# Shaping a minibinder against an AraC family transcriptional regulator

The surface this binder covers has two parts: the edge of a β-strand, which offers backbone hydrogen bonds, and a neighbouring helix, whose face mixes aromatic rings with very small residues. It belongs to an AraC family transcriptional regulator from Chryseobacterium, and the sequence shown may be a single domain of that protein.

Target: MEKFRISAQDHIIRNVVECLHCSVFGQGFKEDWNYKLINECTIEFTLKEGKQIKIADIFWFGYFTATD

Starting design, an 86-residue minibinder: SKEELEILKRKLDAVVDILKNYSNLGFTYTIEELDENGNVLMLSVDFSDGSILIVIATKNGVLAIYLGEDEELKDFISERMVEINQ

The two are predicted to dock like this:
């Protein structure tokens, strides 16, 4: 099962979570990925069953949350 | 600006230095500007086991994306990202 982690300072991680709940990009991302907070500075994403990994989507999500 | 770019570069250089002290895997890397104004830098790291680390640095901080299955490396990266953003 494909997984990736995003790690950053806690305020950036909070922004990532807010993006997942409140933005069009984040809502689309949740259709493909489950997520779990490992701690205040790390989120782990697990690909949903039957979905394909799209590296470009992972990059753009990270980029948009980093550049907010 | 050149000053902002140098700050971002120092942050990514710190990430590379930390990875060099991690002795379990060999890696290659590149650093590139993602925007014309030098406000966003990206570090791309390819580890010998095929895993990938992408680190994006902006004035807001450093965000790391790790695509891989090495449990020790996962934890190492997570712990060090907190330190680098100081």
């Amino acid at each position: 099962m494909e997984k990736f982690r995003i790690s950053a300072q806690d305020h950036i991680i909070r922004n990532v979570v807010e993006c997942l709940h409140c933005s069009v990009f984040g809502q689309g991302f949740k259709e493909d990925w489950n997520y779990k907070l490992i701690n205040e500075c790390t989120i782990e994403f697990t690909l949903k069953e039957g979905k394909q990994i799209k590296i470009a989507d992972i990059f753009w999500f990270g980029y948009f949350t980093a550049t907010d | 600006s050149k000053e902002e770019l140098e700050i971002l570069k120092r942050k990514l250089d710190a990430v590379v230095d930390i990875l060099k002290n991690y002795s379990n895997l060999g890696f290659t890397y590149t650093i590139e500007e993602l925007d014309e104004n030098g406000n966003v830098l990206m570090l791309s790291v390819d580890f010998s086991d095929g895993s990938i680390l992408i680190v994006i640095a902006t004035k807001n901080g450093v965000l790391a994306i790790y695509l891989g299955e090495d449990e020790e490396l996962k934890d190492f990266i997570s712990e060090r990202m907190v330190e680098i953003n100081q």

Every structure and binding outcome here comes from computation, and none from experiment.

At the start, binder A64 and Y66, in the fourth strand, pair through their backbones with target S7 and R5. Binder L34, V40, M42 and I56 cover the target helix around F59, Y63, A66 and T67, while the binder's second helix lies along the target's strands. Each step mutates the best design so far, and its mutations are carried forward only if the prediction improves.

## Step 1

What happens with I54→M + V62→L, in the binder's third and fourth strands?

Result: The pair is predicted to stabilize the complex, and both mutations are kept. Binder I54 has no lasting contact with the target, whereas M54 reaches target F59. Binder position 62 only grazes the target, with either valine or leucine. A flexible methionine settling against an aromatic ring is the likelier source of the gain, though the mutations are not tested separately.

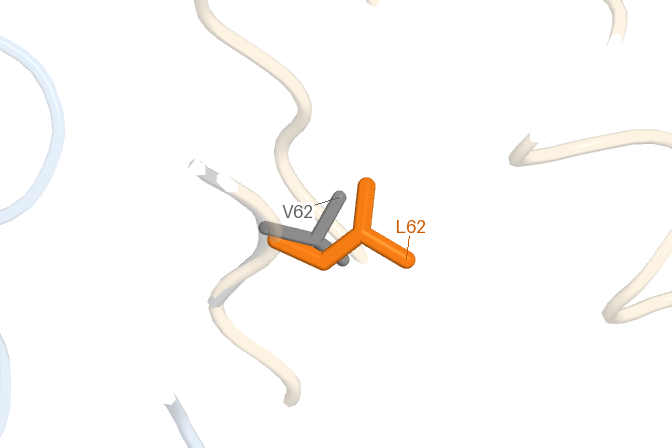
Binder V62→L, old side chain gray and new one orange, with no target residue (blue in these close-ups) near enough to draw. Each close-up shows one of several predicted models, with close polar atoms joined by dashes; a bond that most other predictions lack is treated as absent in the text.

## Step 2

How does the design respond to Y66→H + E69→R, in the fourth strand and the loop after it?

Result: Predicted stability is essentially unchanged, so neither is kept. Binder H66 retains the backbone hydrogen bond with target R5, which needs no particular ring. Binder R69 trades glutamate's hydrogen bond to the backbone of target E2 for a salt bridge with that residue, with no evident net benefit.

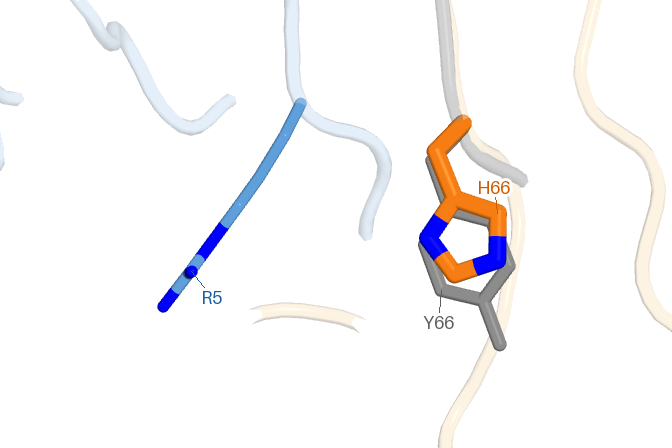
Binder Y66→H beside target R5.

## Step 3

What follows from S51→I + G61→Y, which enlarge residues in the third and fourth strands?

Result: Severe destabilization is predicted, and the pair is dropped. Binder S51 originally just brushes target M1, as binder G61 does target I12. The variant cannot be placed reliably, so its contacts are unknown. One possibility is that tyrosine finds no room where glycine fits.

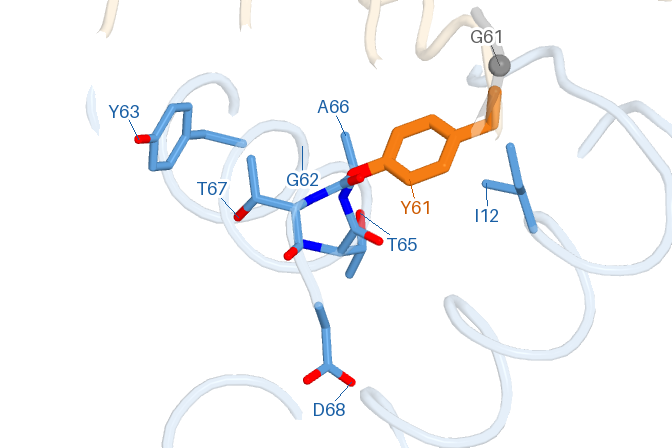
Binder G61→Y, laid onto the earlier design's pose, near target I12, Y63, A66 and T67.

## Step 4

Where do the loop mutations V40→L + N60→A lead?

Result: They are predicted to destabilize the complex and are set aside. Binder L40 meets target Y63 and T67, just as valine does. Binder A60 loses asparagine's faint contact with target A66 and D68, and binder T58 replaces I56 against target A66. This suggests a small shift over the helix, without showing which mutation is responsible.

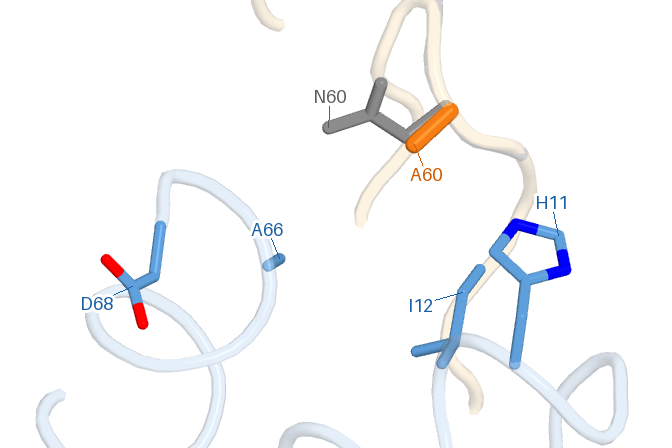
Binder N60→A among target H11, I12, A66 and D68.

## Step 5

What about N60→K + S78→A + N85→E, spread over a loop and the second helix?

Result: Together they are predicted to stabilize the complex, and all three join the best design so far. Binder K60 makes a hydrogen bond from its backbone to target H11, where asparagine has only glancing contacts. Binder A78 gives up serine's hydrogen bonds to target R5 and S7, and binder E85 stays against target Q9 but loses a backbone hydrogen bond. The salt bridge from binder D75 to target R5 also disappears. Polar contacts must compete with water, so those lost may be worth little.

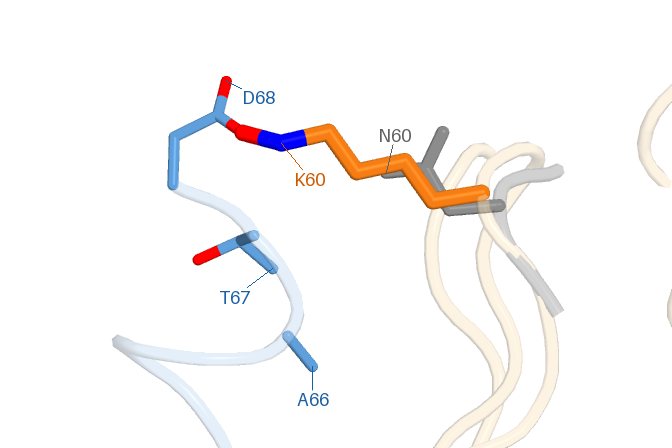
Binder N60→K near target A66, T67 and D68.

## Step 6

How do V40→T + I65→L, in a loop and the fourth strand, affect the complex?

Result: The prediction is a destabilized complex, so both are discarded. Binder L65 keeps target F4 and adds I6 and G62, and binder L63 gains target I12. Binder T40, however, holds target Y63 while losing T67. Replacing a valine methyl with a hydroxyl may cost more than the added packing returns.

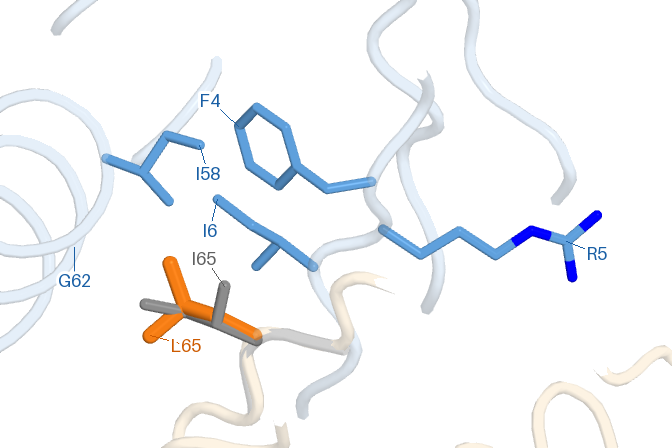
Binder I65→L with target F4, I6, I58 and G62.

## Step 7

What do L62→R + A64→V do to the pairing strand?

Result: This combination is predicted to destabilize the complex and is not retained. Binder V64 preserves the backbone pairing with target S7, and binder R62 stays peripheral. In the binder's second helix, M81 loses target S7 while V82 gains target S7 and A8. The altered strand may be nudging that helix aside.

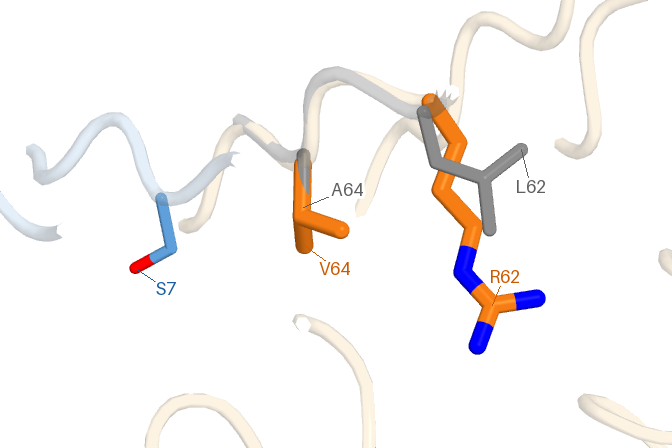
Binder A64→V + L62→R beside target S7.

## Step 8

What comes of K60→P + L63→N, in the fourth strand and the loop before it?

Result: They are predicted to destabilize the complex strongly, and neither survives. Binder P60 loses the backbone hydrogen bond to target H11. Binder L63 lies against target I6 and A66, bridging strand and helix; asparagine keeps A66 and hydrogen-bonds to target T65 and the G62 backbone, but abandons I6. Binder V40 also loses target T67. The new bonds probably fail to repay burying an amide, and proline may strain the loop.

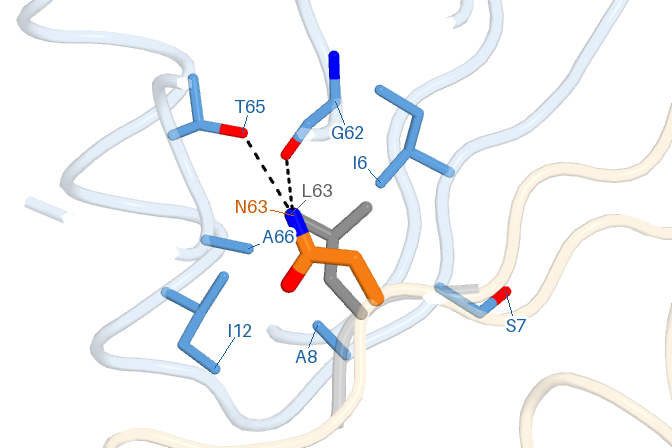
Binder L63→N among target I6, G62, T65 and A66.

## Step 9

How does L63→M + Y66→W + M81→F fare, across the fourth strand and second helix?

Result: Destabilization is predicted, and the best design so far stands. Binder M63 keeps target I6 and A66 and adds G62 and T65, while binder W66 maintains the backbone bond with target R5. Binder F81 largely loses methionine's contact with target S7, and binder V82 leaves target C41. Those losses in the binder's helix could be masking a benefit elsewhere.

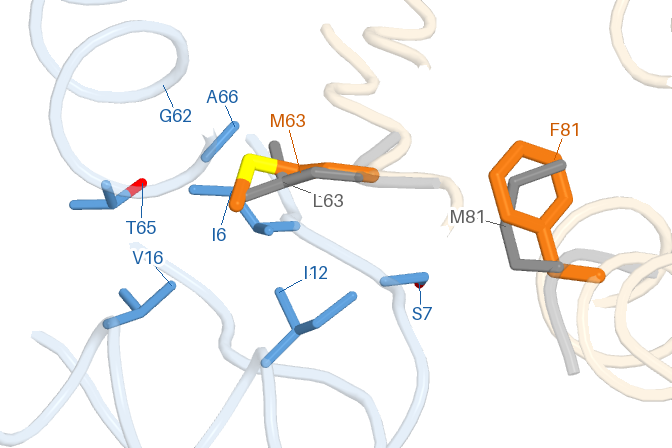
Binder L63→M + M81→F with target I6, S7, G62, T65 and A66.

## Step 10

And what of F27→K + L63→M, in the first and fourth strands?

Result: This pairing is predicted to stabilize the complex and becomes the best design so far. Binder M63 again adds target G62 and T65 to I6 and A66, although binder I56 loses target Y63. Binder position 27 makes no persistent target contact before or after. Methionine filling the space between target strand and helix is thus the plausible gain, though an indirect effect of binder K27 cannot be excluded.

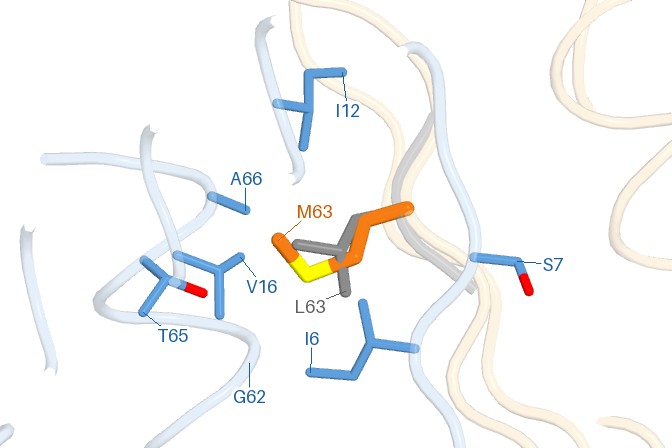
Binder L63→M among target I6, G62, T65 and A66.

## Step 11

What is the effect of T58→F + M63→V, which enlarge one strand residue and shrink another?

Result: A large predicted destabilization rules them out. Binder F58 adds target I12 to its contact with A66, but binder V63 retains only target A66, losing I6, G62 and T65. Binder V40 and M81 also let go of target T67 and S7, respectively. Valine seems too short to bridge the gap, and the new ring may prop the surfaces apart.

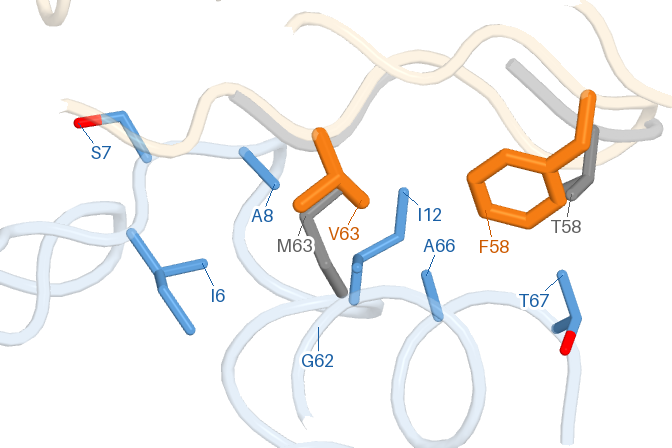
Binder M63→V + T58→F near target I6, I12, G62 and A66.

## Step 12

Where does M54→L + L62→V + A78→S, which restores two starting residues, leave the design?

Result: The set is predicted to destabilize the complex and is dropped. Binder L54 scarcely reaches target F59, and binder V62 remains marginal. Binder S78 forms hydrogen bonds to target S7 and T42, while binder E69 comes near the like-charged target E2. As in step 1, the outcome is consistent with a benefit from methionine against target F59.

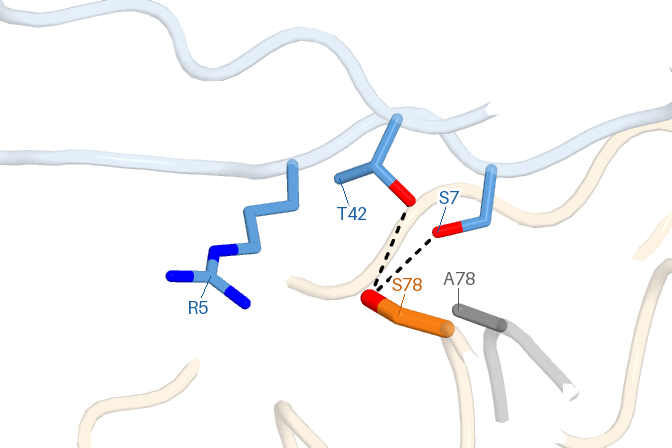
Binder A78→S beside target R5, S7 and T42.

## Step 13

What do M42→F + L62→F + K74→M bring to the sheet and second helix?

Result: They are predicted to destabilize the complex, so none is adopted. Binder M74 removes a positive charge beside target R5 and extends to target I6 and S7. Binder F42 keeps target F59, and binder F62 hardly engages. Binder M81 and V82 lose target S7 and C41, but packing grows elsewhere, so the contacts give no clear explanation.

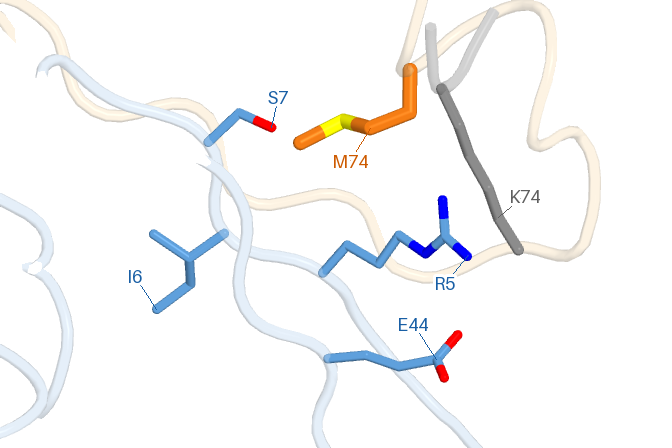
Binder K74→M with target R5, I6, S7 and E44.

## Step 14

How much do the hydrophobic exchanges V40→L + L62→M matter?

Result: The complex is predicted to be sharply destabilized, and both are rejected. Binder L40 keeps target Y63 but loses T67, binder M62 stays at the fringe, and binder M81 loses target S7. Leucine in this loop also accompanies the setback in step 4, suggesting that valine fits better, yet these modest changes hardly explain so large an effect.

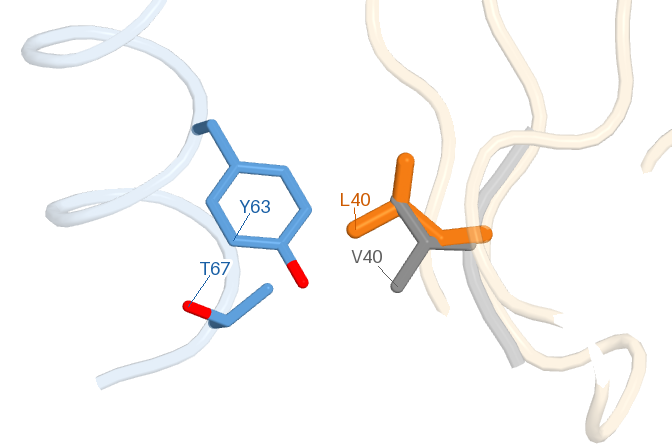
Binder V40→L beside target Y63 and T67.

## Step 15

What happens with M63→I + I77→L, in the fourth strand and second helix?

Result: These are predicted to destabilize the complex greatly and are left behind. Binder I63 contacts target I6, A8 and A66 but gives up G62 and T65, while binder position 77 still only skims the target. Binder I56 gains target F59 and Y63, but binder V40 and L67 lose target T67 and I58. Being hydrophobic appears insufficient at binder position 63, where branching near the backbone may limit reach.

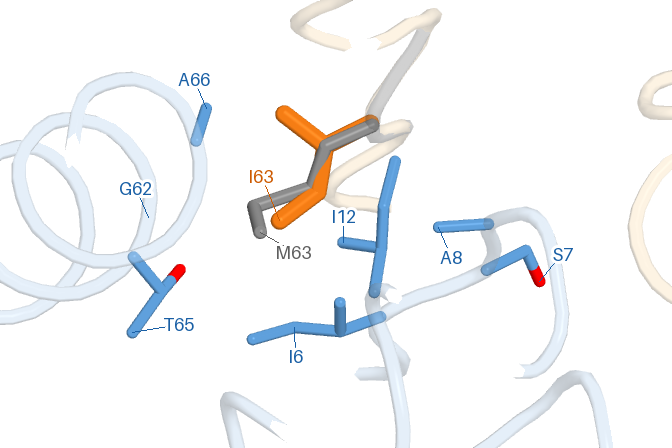
Binder M63→I among target I6, A8, G62, T65 and A66.

## Step 16

How do the second strand and second helix take M42→S + M81→P?

Result: The mutations are predicted to destabilize the complex and are not kept. Binder S42 still meets target F59, though with less nonpolar surface to offer. Binder P81 makes only slight contact with target S7 and A8, and binder V40 loses target T67. Proline, lacking a backbone NH, may also disturb the helix.

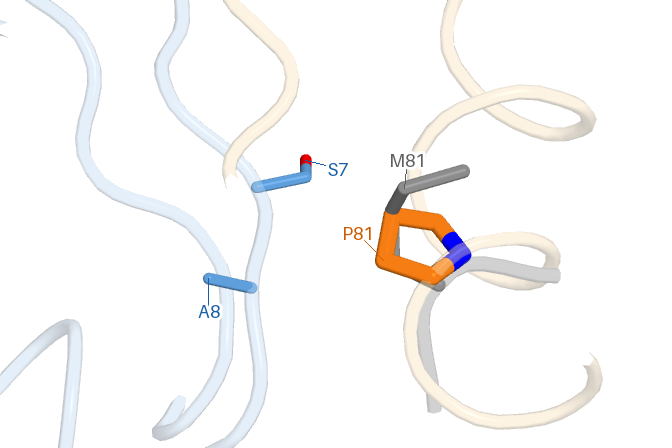
Binder M81→P near target S7 and A8.

## Step 17

What follows when T58→W + A78→F place rings in the third strand and second helix?

Result: Heavy destabilization is predicted, and the pair is discarded. Binder W58 adds target I12 and a hydrogen bond to the backbone of target A66, and binder F78 reaches target C41. Meanwhile binder M63, M81 and V82 lose target T65, S7 and C41, respectively. The rings appear to win their contacts by displacing their neighbours.

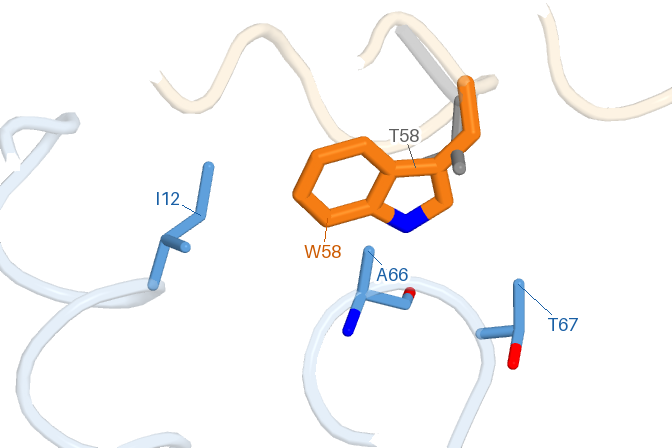
Binder T58→W beside target I12, A66 and T67.

## Step 18

What do M63→D + Y66→T do in the fourth strand?

Result: They are predicted to destabilize the complex severely, and neither is carried forward. Binder T66 preserves the backbone bond with target R5. Binder D63 hydrogen-bonds to target T65 and stays against A66, but loses target I6 and G62. Echoing step 8, a short polar side chain probably suits this space poorly, here with the added cost of burying a charge.

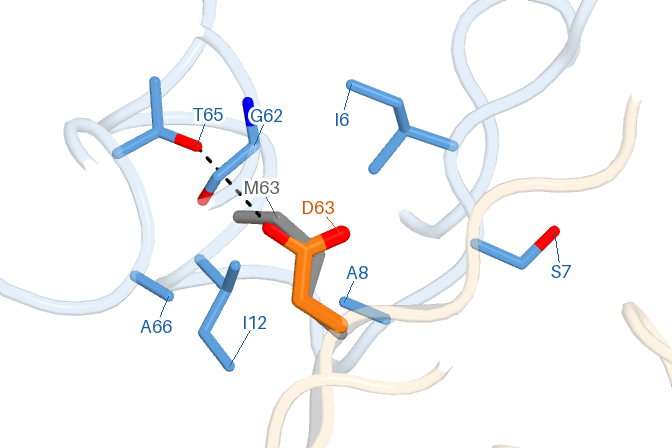
Binder M63→D among target I6, G62, T65 and A66.

## What this target wants from a binder

The best design overall comes from step 10 and carries F27→K + I54→M + N60→K + V62→L + L63→M + S78→A + N85→E. Together these are predicted to stabilize the complex greatly relative to the start, with a confidently modelled interface.

Final design: SKEELEILKRKLDAVVDILKNYSNLGKTYTIEELDENGNVLMLSVDFSDGSILMVIATKKGLMAIYLGEDEELKDFIAERMVEIEQ

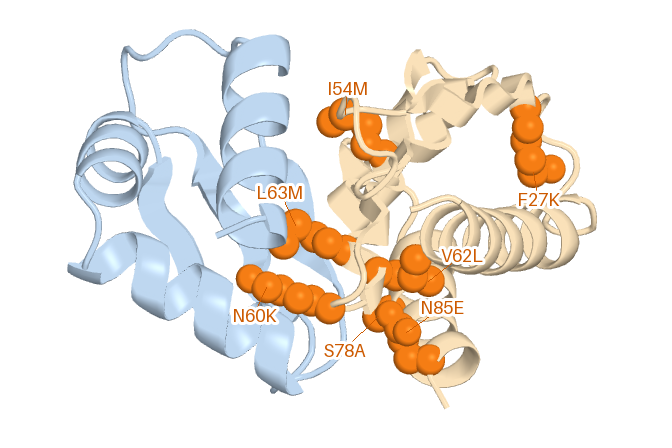
The whole final complex, target pale blue and binder pale orange, with side chains that differ from the start as orange spheres.

The predictions favor strand pairing flanked by well-fitted hydrophobic packing, although single-residue preferences remain inferences from combined mutations. Binder A64 and Y66 supply the backbone bonds to target S7 and R5, while binder I65 and L67 rest against target F4 and I58. At binder position 63, long, unbranched methionine is favored, spanning target I6, G62, T65 and A66.

Over the target helix, the favored design surrounds target F59 with binder L34, M42 and M54, and sets compact binder V40 against target Y63 and T67. At the rim, binder K60 hydrogen-bonds to the backbone of target D68 in the final model, and binder M81, V82 and E85 lie against target S7, C41 and Q9.

The predictions argue against short polar or β-branched residues at binder position 63, large rings at 58, 61 and 78, and replacing binder V40 or M81. Extra hydrogen bonds or bulk are seldom rewarded when they cost the packing already in place.